Changes to a nanobody against a cyanovirin-N domain protein

The binder covers a patch of strands, loops and a little helix on the cyanovirin-N domain-containing protein of Scleroderma citrinum Foug A. This surface mixes small and uncharged polar residues with two aromatic rings, a tyrosine and a phenylalanine. All structures and outcomes here are computed rather than measured, and real binding may differ.

Target sequence: MHLFSTSVSLILAALSTLAANLAFTGGCQYTSLSGSVLYATCQRTDGSNVSTSIDLNQCVANTNGNLFCSQNGNYSATCSGCGLSANAGYLVCTCNDYNQAGQSASIELDQCLTNSDGNLTC

Starting nanobody (VHH, 118 residues): EVQLVESGGGLVQPGGSLRLSCAASGYTSSIFFMGWYRQAPGKGREFVAAIPRDLPPDYADSVKGRFTISRDNSKNTVYLQMNSLRAEDTAVYYCAALVIGASTSYYWGQGTQVTVSS

Co-folded model of the target and the binder:
């Protein structure tokens, strides 16, 4: 049994995966939302920090008064009163259902966002 | 600008079926969802079913299990398969599209009459 060789391969694969993609809440701080644009300072894989932003309209949709991860979902076209939760992990809005009635809606941003070497992506 | 054209309405007996079609033309790449609404005489327009571009369809409670919305993206067409029709389904059915661009706009078709009668 080549324990040393097997252990090195598993560690390298795990580190490579972790190094490529950090969770939004675990790798970013000083978050703020201006309109639909999320601003943050995010850690790169080398440990340095970079200012970054992403328009959450690229990442989030409202469907029938509920928020979902969706490419170019344009949630802000049918949602209002949007902000970040106190723990900064959730986007919270009032969103129109299909009868155009406002519904309270939220989504955990870690479901949609990835910190890719300091850049927010979805 | 989007133009919507419905077809497939008609007279059917209770328990019967109809299939509505709505063909979209114009700047269809900006359509966020397409759906069906209906308006019975003396009532407001009510939601029936919708199918967003990238998410599962949704239905009004009154039609769940009887109606199915589907889409053919190659023809920019949505369909409403209506089964187990009831007298209370009698209405004008309107196709609708939500377009998101520089502003948010709803587009409506002309409507197609569905009559469920013995």
């Amino acid at each position: 049994m080549h324990l040393f060789s097997t252990s090195v391969s598993l560690i390298l694969a795990a580190l490579s995966t972790l190094a490529a993609n950090l969770a939004f809440t675990g790798g970013c701080q000083y978050t703020s939302l201006s309109g639909s644009v999320l601003y943050a300072t995010c850690q790169r894989t080398d440990g340095s920090n970079v200012s970054t932003s992403i328009d959450l309209n690229q990442c989030v949709a409202n469907t029938n008064g509920n928020l979902f991860c969706s490419q170019n979902g344009n949630y802000s076209a049918t949602c209002s009163g949007c902000g970040l939760s106190a723990n900064a992990g959730y986007l919270v809005c009032t969103c129109n259902d299909y009868n155009q009635a406002g519904q309270s809606a939220s989504i955990e941003l870690d479901q949609c966002l990835t910190n890719s070497d300091g850049n927010l992506t979805c | 600008e989007v133009q919507l054209v419905e077809s497939g309405g008609g007279l059917v007996q209770p328990g019967g079926s109809l299939r509505l079609s709505c063909a979209a033309s114009g700047y269809t790449s900006s359509i966020f969802f397409m759906g069906w609404y209906r308006q019975a005489p003396g009532k407001g327009r009510e939601f029936v079913a919708a199918i967003p571009r990238d998410l599962p369809p949704d239905y009004a409670d009154s039609v769940k299990g009887r109606f199915t919305i589907s889409r053919d993206n190659s023809k920019n067409t949505v369909y409403l398969q209506m089964n187990s029709l009831r007298a209370e389904d009698t209405a004008v059915y309107y196709c609708a599209a939500l377009v998101i661009g520089a502003s948010t706009s709803y587009y409506w078709g002309q409507g197609t009459q569905v009559t469920v009668s013995s």

Numbering runs sequentially along each chain, not by an antibody scheme. At the start, binder F33, F47, A50 and D58 surround target Y98, while binder Y37 hydrogen bonds to its backbone. Binder L55 rests against target T63 and F68. Each mutant is built on and compared with the template, meaning the best design so far.

1. In the computational screen, I100P is predicted to weaken binding. Binder I100, in CDR3, lies against target A77, whereas the mutant cannot be placed reliably on the target. Proline restricts the backbone and removes its NH, so the cost may come from loop shape as well as lost packing. The template keeps I100.

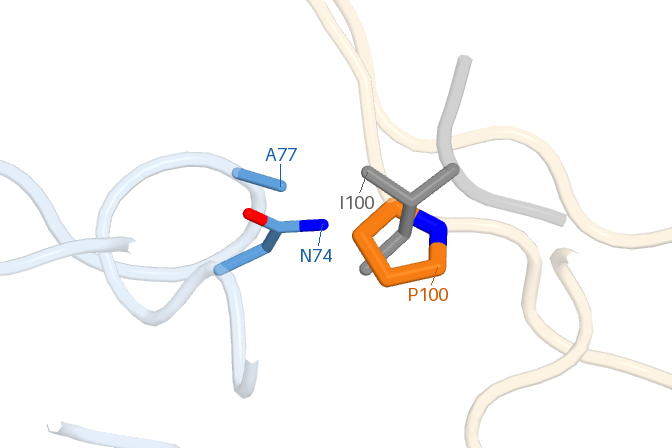
Binder I100P near target N74 and A77, with the old side chain gray, the new one orange and target residues blue. Each close-up shows one of several predicted models, with close polar atoms joined by dashes; the text goes by what most predictions agree on, which may be fewer bonds.

2. After F32E, the binder is expected to show about the same affinity as the template. In CDR1, F32 sits against target A61 and G73, which glutamate only grazes. The ring's packing therefore seems to contribute little that glutamate cannot make up. The change is not kept.

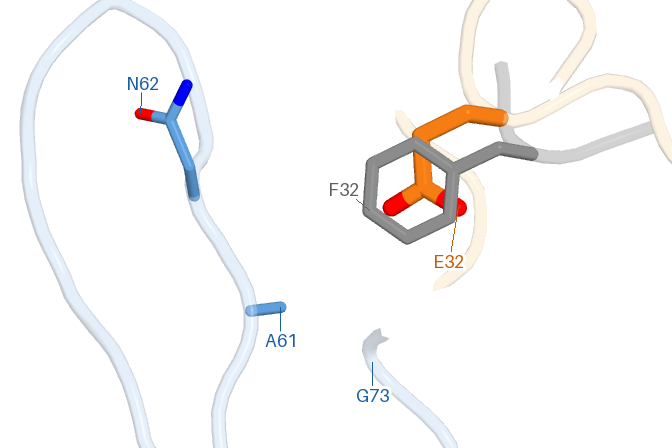
Binder F32E beside target A61, N62 and G73.

3. With F33A in place, the binder is modelled to hold the target more loosely. F33 in CDR1 presses against target Y98, and the mutant has no dependable binding geometry. A methyl group probably cannot fill the space of a phenyl ring beside that tyrosine. F33 stays.

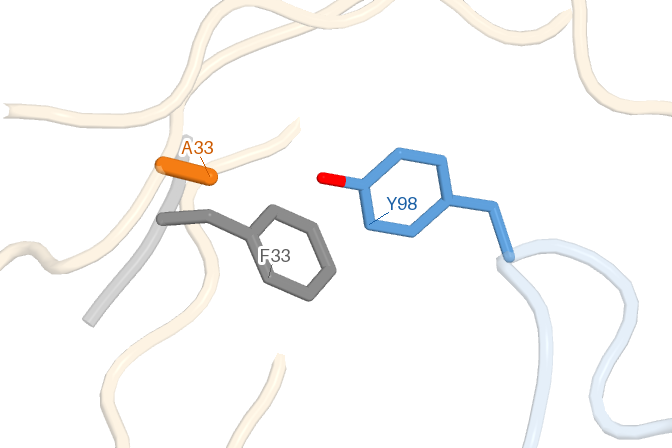
Binder F33A beside target Y98.

4. The screen predicts weaker binding for R53L. Binder R53, in CDR2, donates a hydrogen bond to the backbone of target N72. A leucine side chain cannot do this, which may explain the loss, although the mutant's placement is too uncertain to show new contacts. R53 stays.

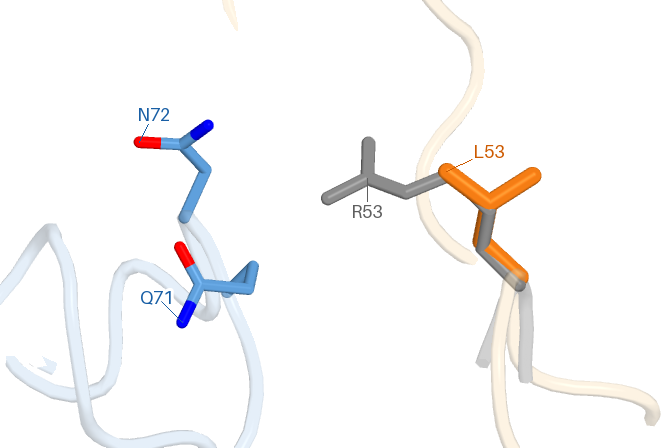
Binder R53L near target Q71 and N72.

5. After D54P, D58T and Y106W, predicted affinity falls below the template's. In the template, CDR2 residue D54 brushes target S70 and Q71, binder D58 meets target Y98, and CDR3 residue Y106 lies against target Q100. The mutant has no trustworthy pose, and the loss cannot be assigned to any one change. None is kept.

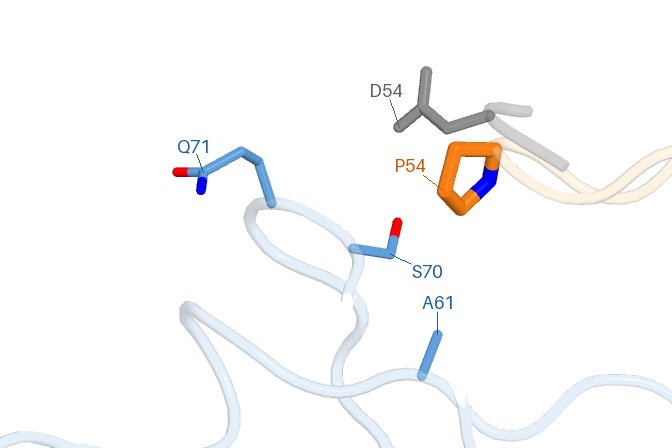
Binder D54P, laid onto the template's pose, with target A61, S70 and Q71.

6. Carrying Y106Q, the binder is expected to bind more loosely. The CDR3 tyrosine offers a broad, flat face to target Q100, and with glutamine the arrangement of the complex becomes uncertain. A flexible amide is probably a poor substitute for that ring. Y106 stays.

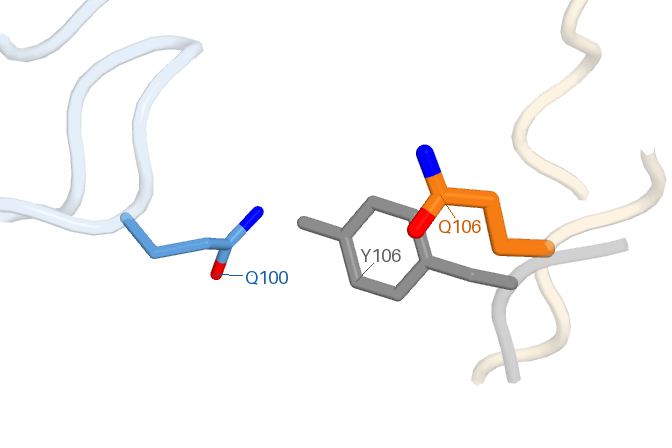
Binder Y106Q beside target Q100.

7. In the screen, F33E is predicted to weaken binding. It puts a carboxylate where the CDR1 ring meets target Y98, and no reliable pose emerges. Together with the alanine mutant, this suggests that the position needs nonpolar bulk. The template is unchanged.

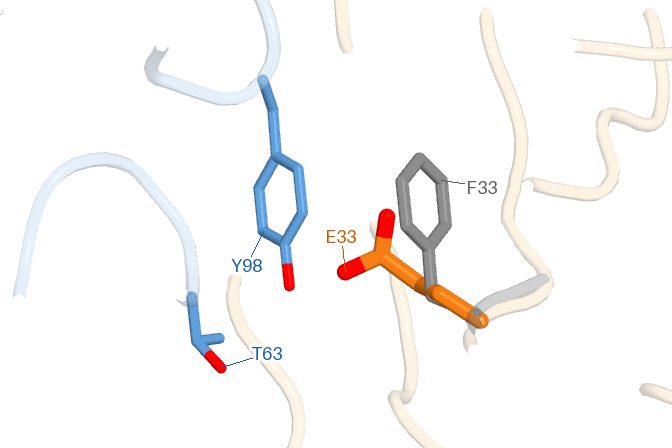
Binder F33E, laid onto the template's pose, with target T63 and Y98.

8. After A50L, P52N and L55Q, all in CDR2, the binder shows a computed loss in affinity. In the template, A50 contacts target Y98, binder P52 skims target T63 and Y98, and binder L55 covers target T63 and F68. The mutant's contacts cannot be read with confidence. Crowding, a looser loop and lost hydrophobic packing are all plausible but cannot be separated. The changes are dropped.

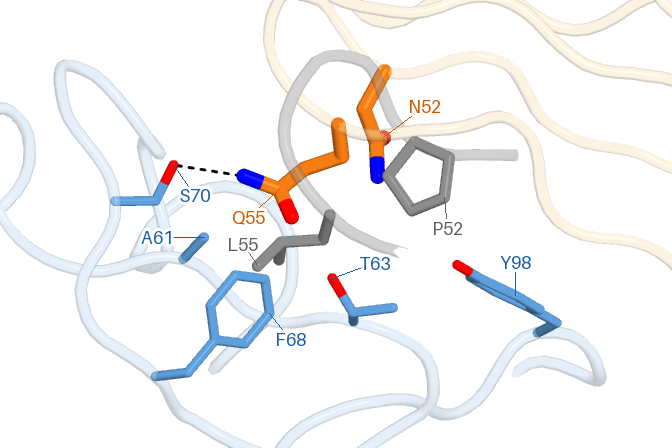
Binder L55Q and P52N with target A61, T63, F68, S70 and Y98.

9. With T104A, the binder is predicted to bind more tightly. The CDR3 threonine hardly reaches target A77, but alanine settles against it, perhaps because a smaller side chain allows a closer approach to the helix. Binder F32 also trades target G73 for N62, binder R53 loses its hydrogen bond to target N72, and binder I100 leaves target A77. This mutant becomes the template.

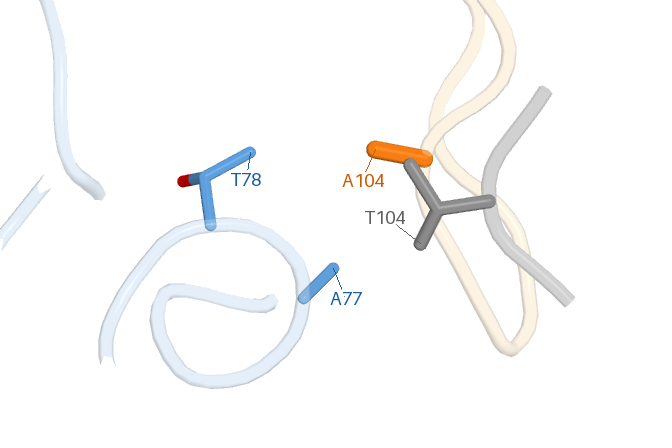
Binder T104A near target A77 and T78.

10. The screen predicts that F33I, G101S and Y106F together weaken binding. Binder I33 still meets target Y98, and CDR3 residue S101 forms a backbone hydrogen bond to target N74, which glycine only brushes. However, binder F106 loses steady contact with target Q100. Elsewhere, binder D58 gains target N64 and binder F32 loses target N62. The new bond apparently does not offset the rest, though no single change can be blamed. None is kept.

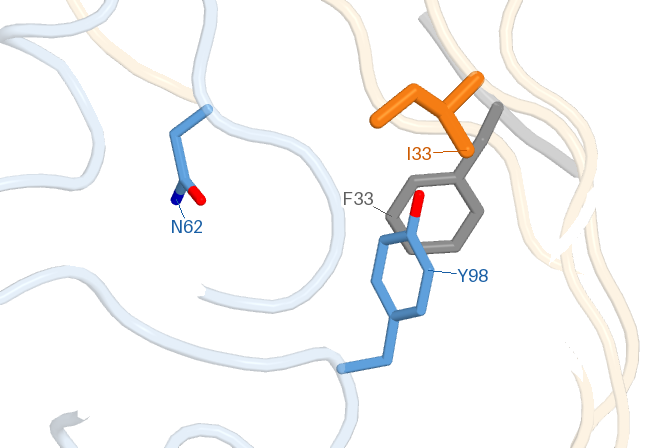
Binder F33I with target N62 and Y98.

11. After R53K, D58N and Y106F, the expected loss in affinity is large. In the template, R53 is only marginally in touch with target N72, while binder D58 and Y106 rest on target Y98 and Q100, respectively. Each change is conservative, yet together they leave no credible pose. Y106F is shared with the previous mutant, making the tyrosine hydroxyl a suspect without isolating it. The template stands.

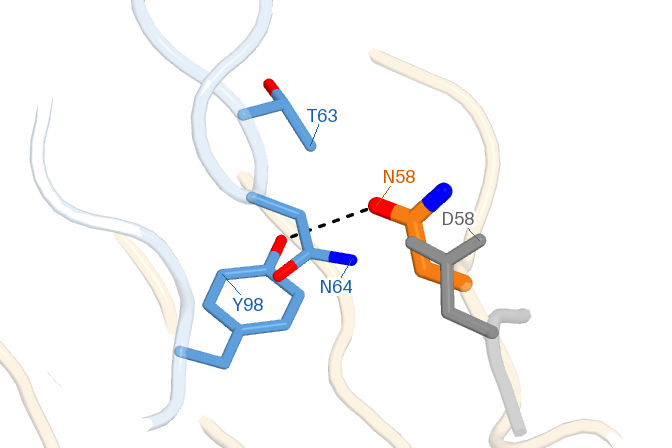
Binder D58N with target T63, N64 and Y98.

12. Once F32H is made, the modelled binder holds the target more tightly. Where phenylalanine simply leans on target A61 and N62, histidine hydrogen bonds to target T63 and the backbone of N62. A compact ring that can donate and accept hydrogen bonds seems to suit this polar strand. Polarity alone may not suffice, since glutamate brings no gain on the earlier template. H32 is carried forward.

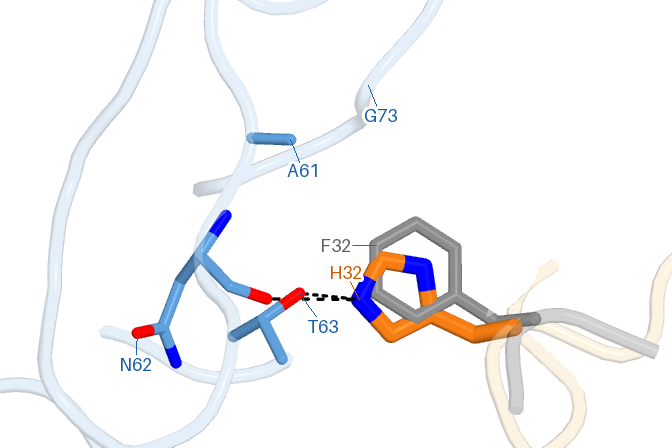
Binder F32H with target A61, N62, T63 and G73.

13. In the screen, M34I, I100V and S103T are predicted to strengthen binding. Binder I100 by now rests on target N74; valine keeps that contact, adds a backbone hydrogen bond to it and also reaches target A77. CDR1 position 34 has no steady contact before or after, and CDR3 position 103 still only grazes target A77. Binder R53 gains hydrogen bonds to target S70 and the Q71 backbone. The loops may seat better, but the credit belongs to the whole set, which enters the template.

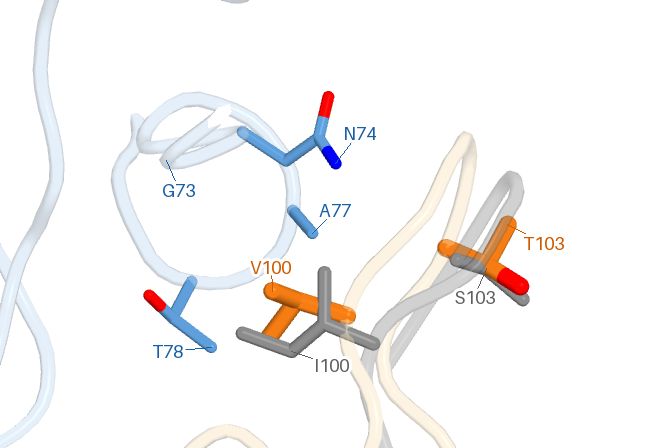
Binder I100V and S103T with target G73, N74, A77 and T78.

14. After A104S, predicted affinity is about level with the template's. Serine preserves alanine's packing against target A77 and adds a hydrogen bond to that residue's backbone, while binder V100 loses its backbone bond to target N74. The gain and loss within CDR3 may cancel. A104 stays.

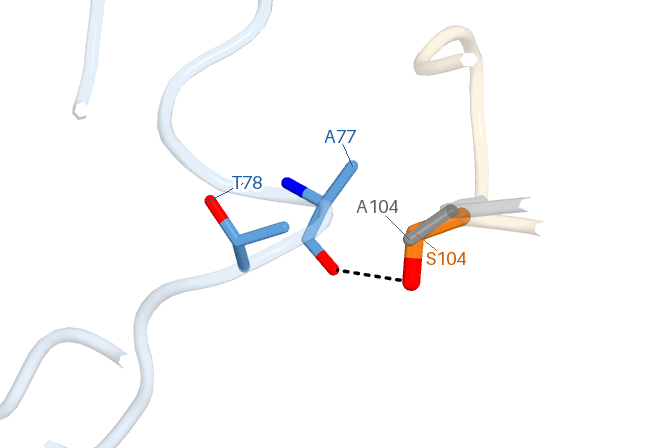
Binder A104S near target A77 and T78.

15. With D54E, L98T and Y106W, the binder is predicted to bind far more loosely. Binder D54 now lies against target F68 and hydrogen bonds to target S70. In CDR3, L98 skims target T78 and Y106 meets target Q100. The mutant cannot be positioned reliably. The longer acid or larger ring may fit poorly, or threonine may disturb CDR3, but the cause is unresolved. All are discarded.

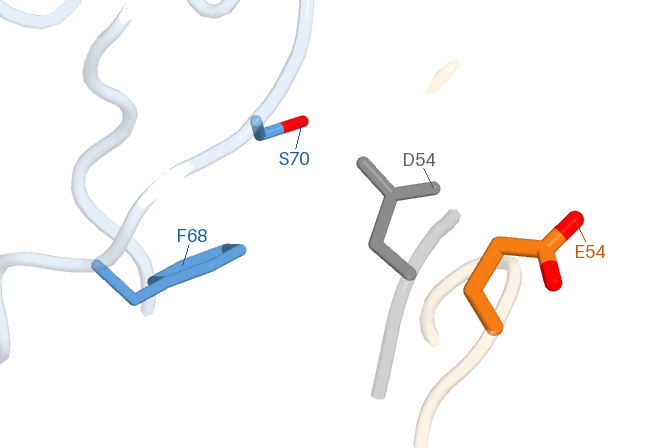
Binder D54E, laid onto the template's pose, with target F68 and S70.

16. The screen predicts that G101L leaves binding about unchanged. Like glycine, leucine at this CDR3 position makes only glancing contact with target N74 and A77, so its bulk seems to go unused. Binder R53 loses its bond to the target Q71 backbone and binder V100 loses target A77; the contacts do not explain why this costs so little. G101 stays.

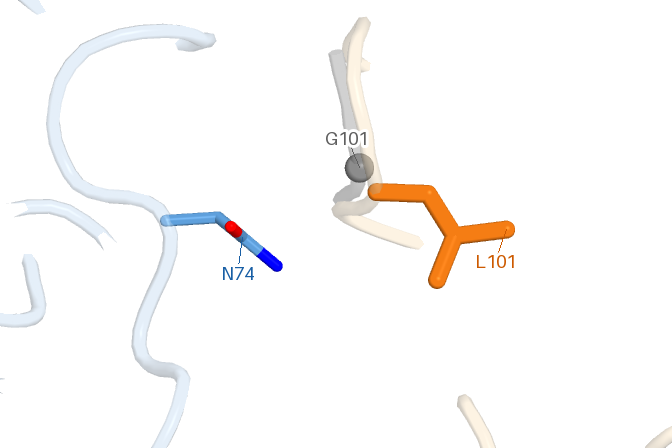
Binder G101L near target N74.

17. After D58E, the binder is expected to roughly match the template in affinity. Both acids at this CDR2 position lie against target Y98 and hydrogen bond to it, so there appears to be room for an extra methylene but no reward. The template keeps D58.

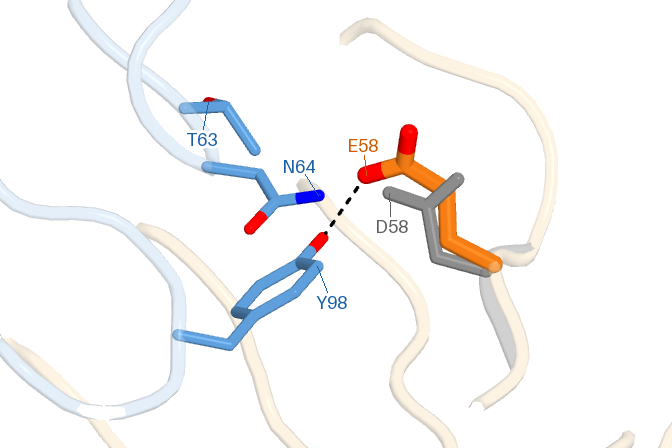
Binder D58E with target T63, N64 and Y98.

The best design overall is mutant 13, which carries F32H, M34I, I100V, S103T and T104A. It is predicted to bind far better than the starting nanobody, and its interface is modelled with confidence.

Final sequence: EVQLVESGGGLVQPGGSLRLSCAASGYTSSIHFIGWYRQAPGKGREFVAAIPRDLPPDYADSVKGRFTISRDNSKNTVYLQMNSLRAEDTAVYYCAALVVGATASYYWGQGTQVTVSS

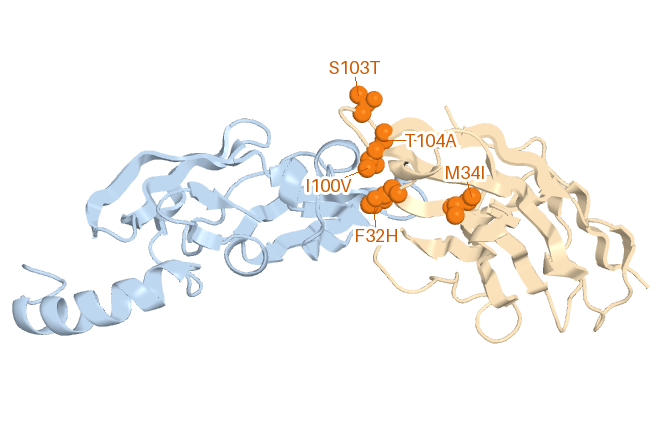
The final complex, with the target pale blue, the binder pale orange and side chains that differ from the start as orange spheres.

The predictions favor a binder that encloses target Y98, using aromatic F33 and F47, small A50, a hydrogen bond from Y37 and an acid of either length at position 58. Against target N62 and T63, they favor a hydrogen-bonding histidine at binder position 32. In CDR2, nonpolar P52 and L55 cover the target's T63 and F68 patch, while binder R53 and D54 supply hydrogen bonds to the target loop at S70 and Q71. In CDR3, they favor alanine or serine at 104 against target A77 and tyrosine at 106 against target Q100. Binder V100 fits beside target N74 and A77, though its benefit is seen only together with I34 and T103.

The predictions argue against alanine or glutamate at binder position 33, leucine at 53, proline at 100 and glutamine at 106. Every mutant that replaces binder Y106 fares worse, although phenylalanine and tryptophan appear only alongside other changes. Added bulk at binder position 101 brings no predicted gain, and a new hydrogen bond may not help if other contacts are lost in making it.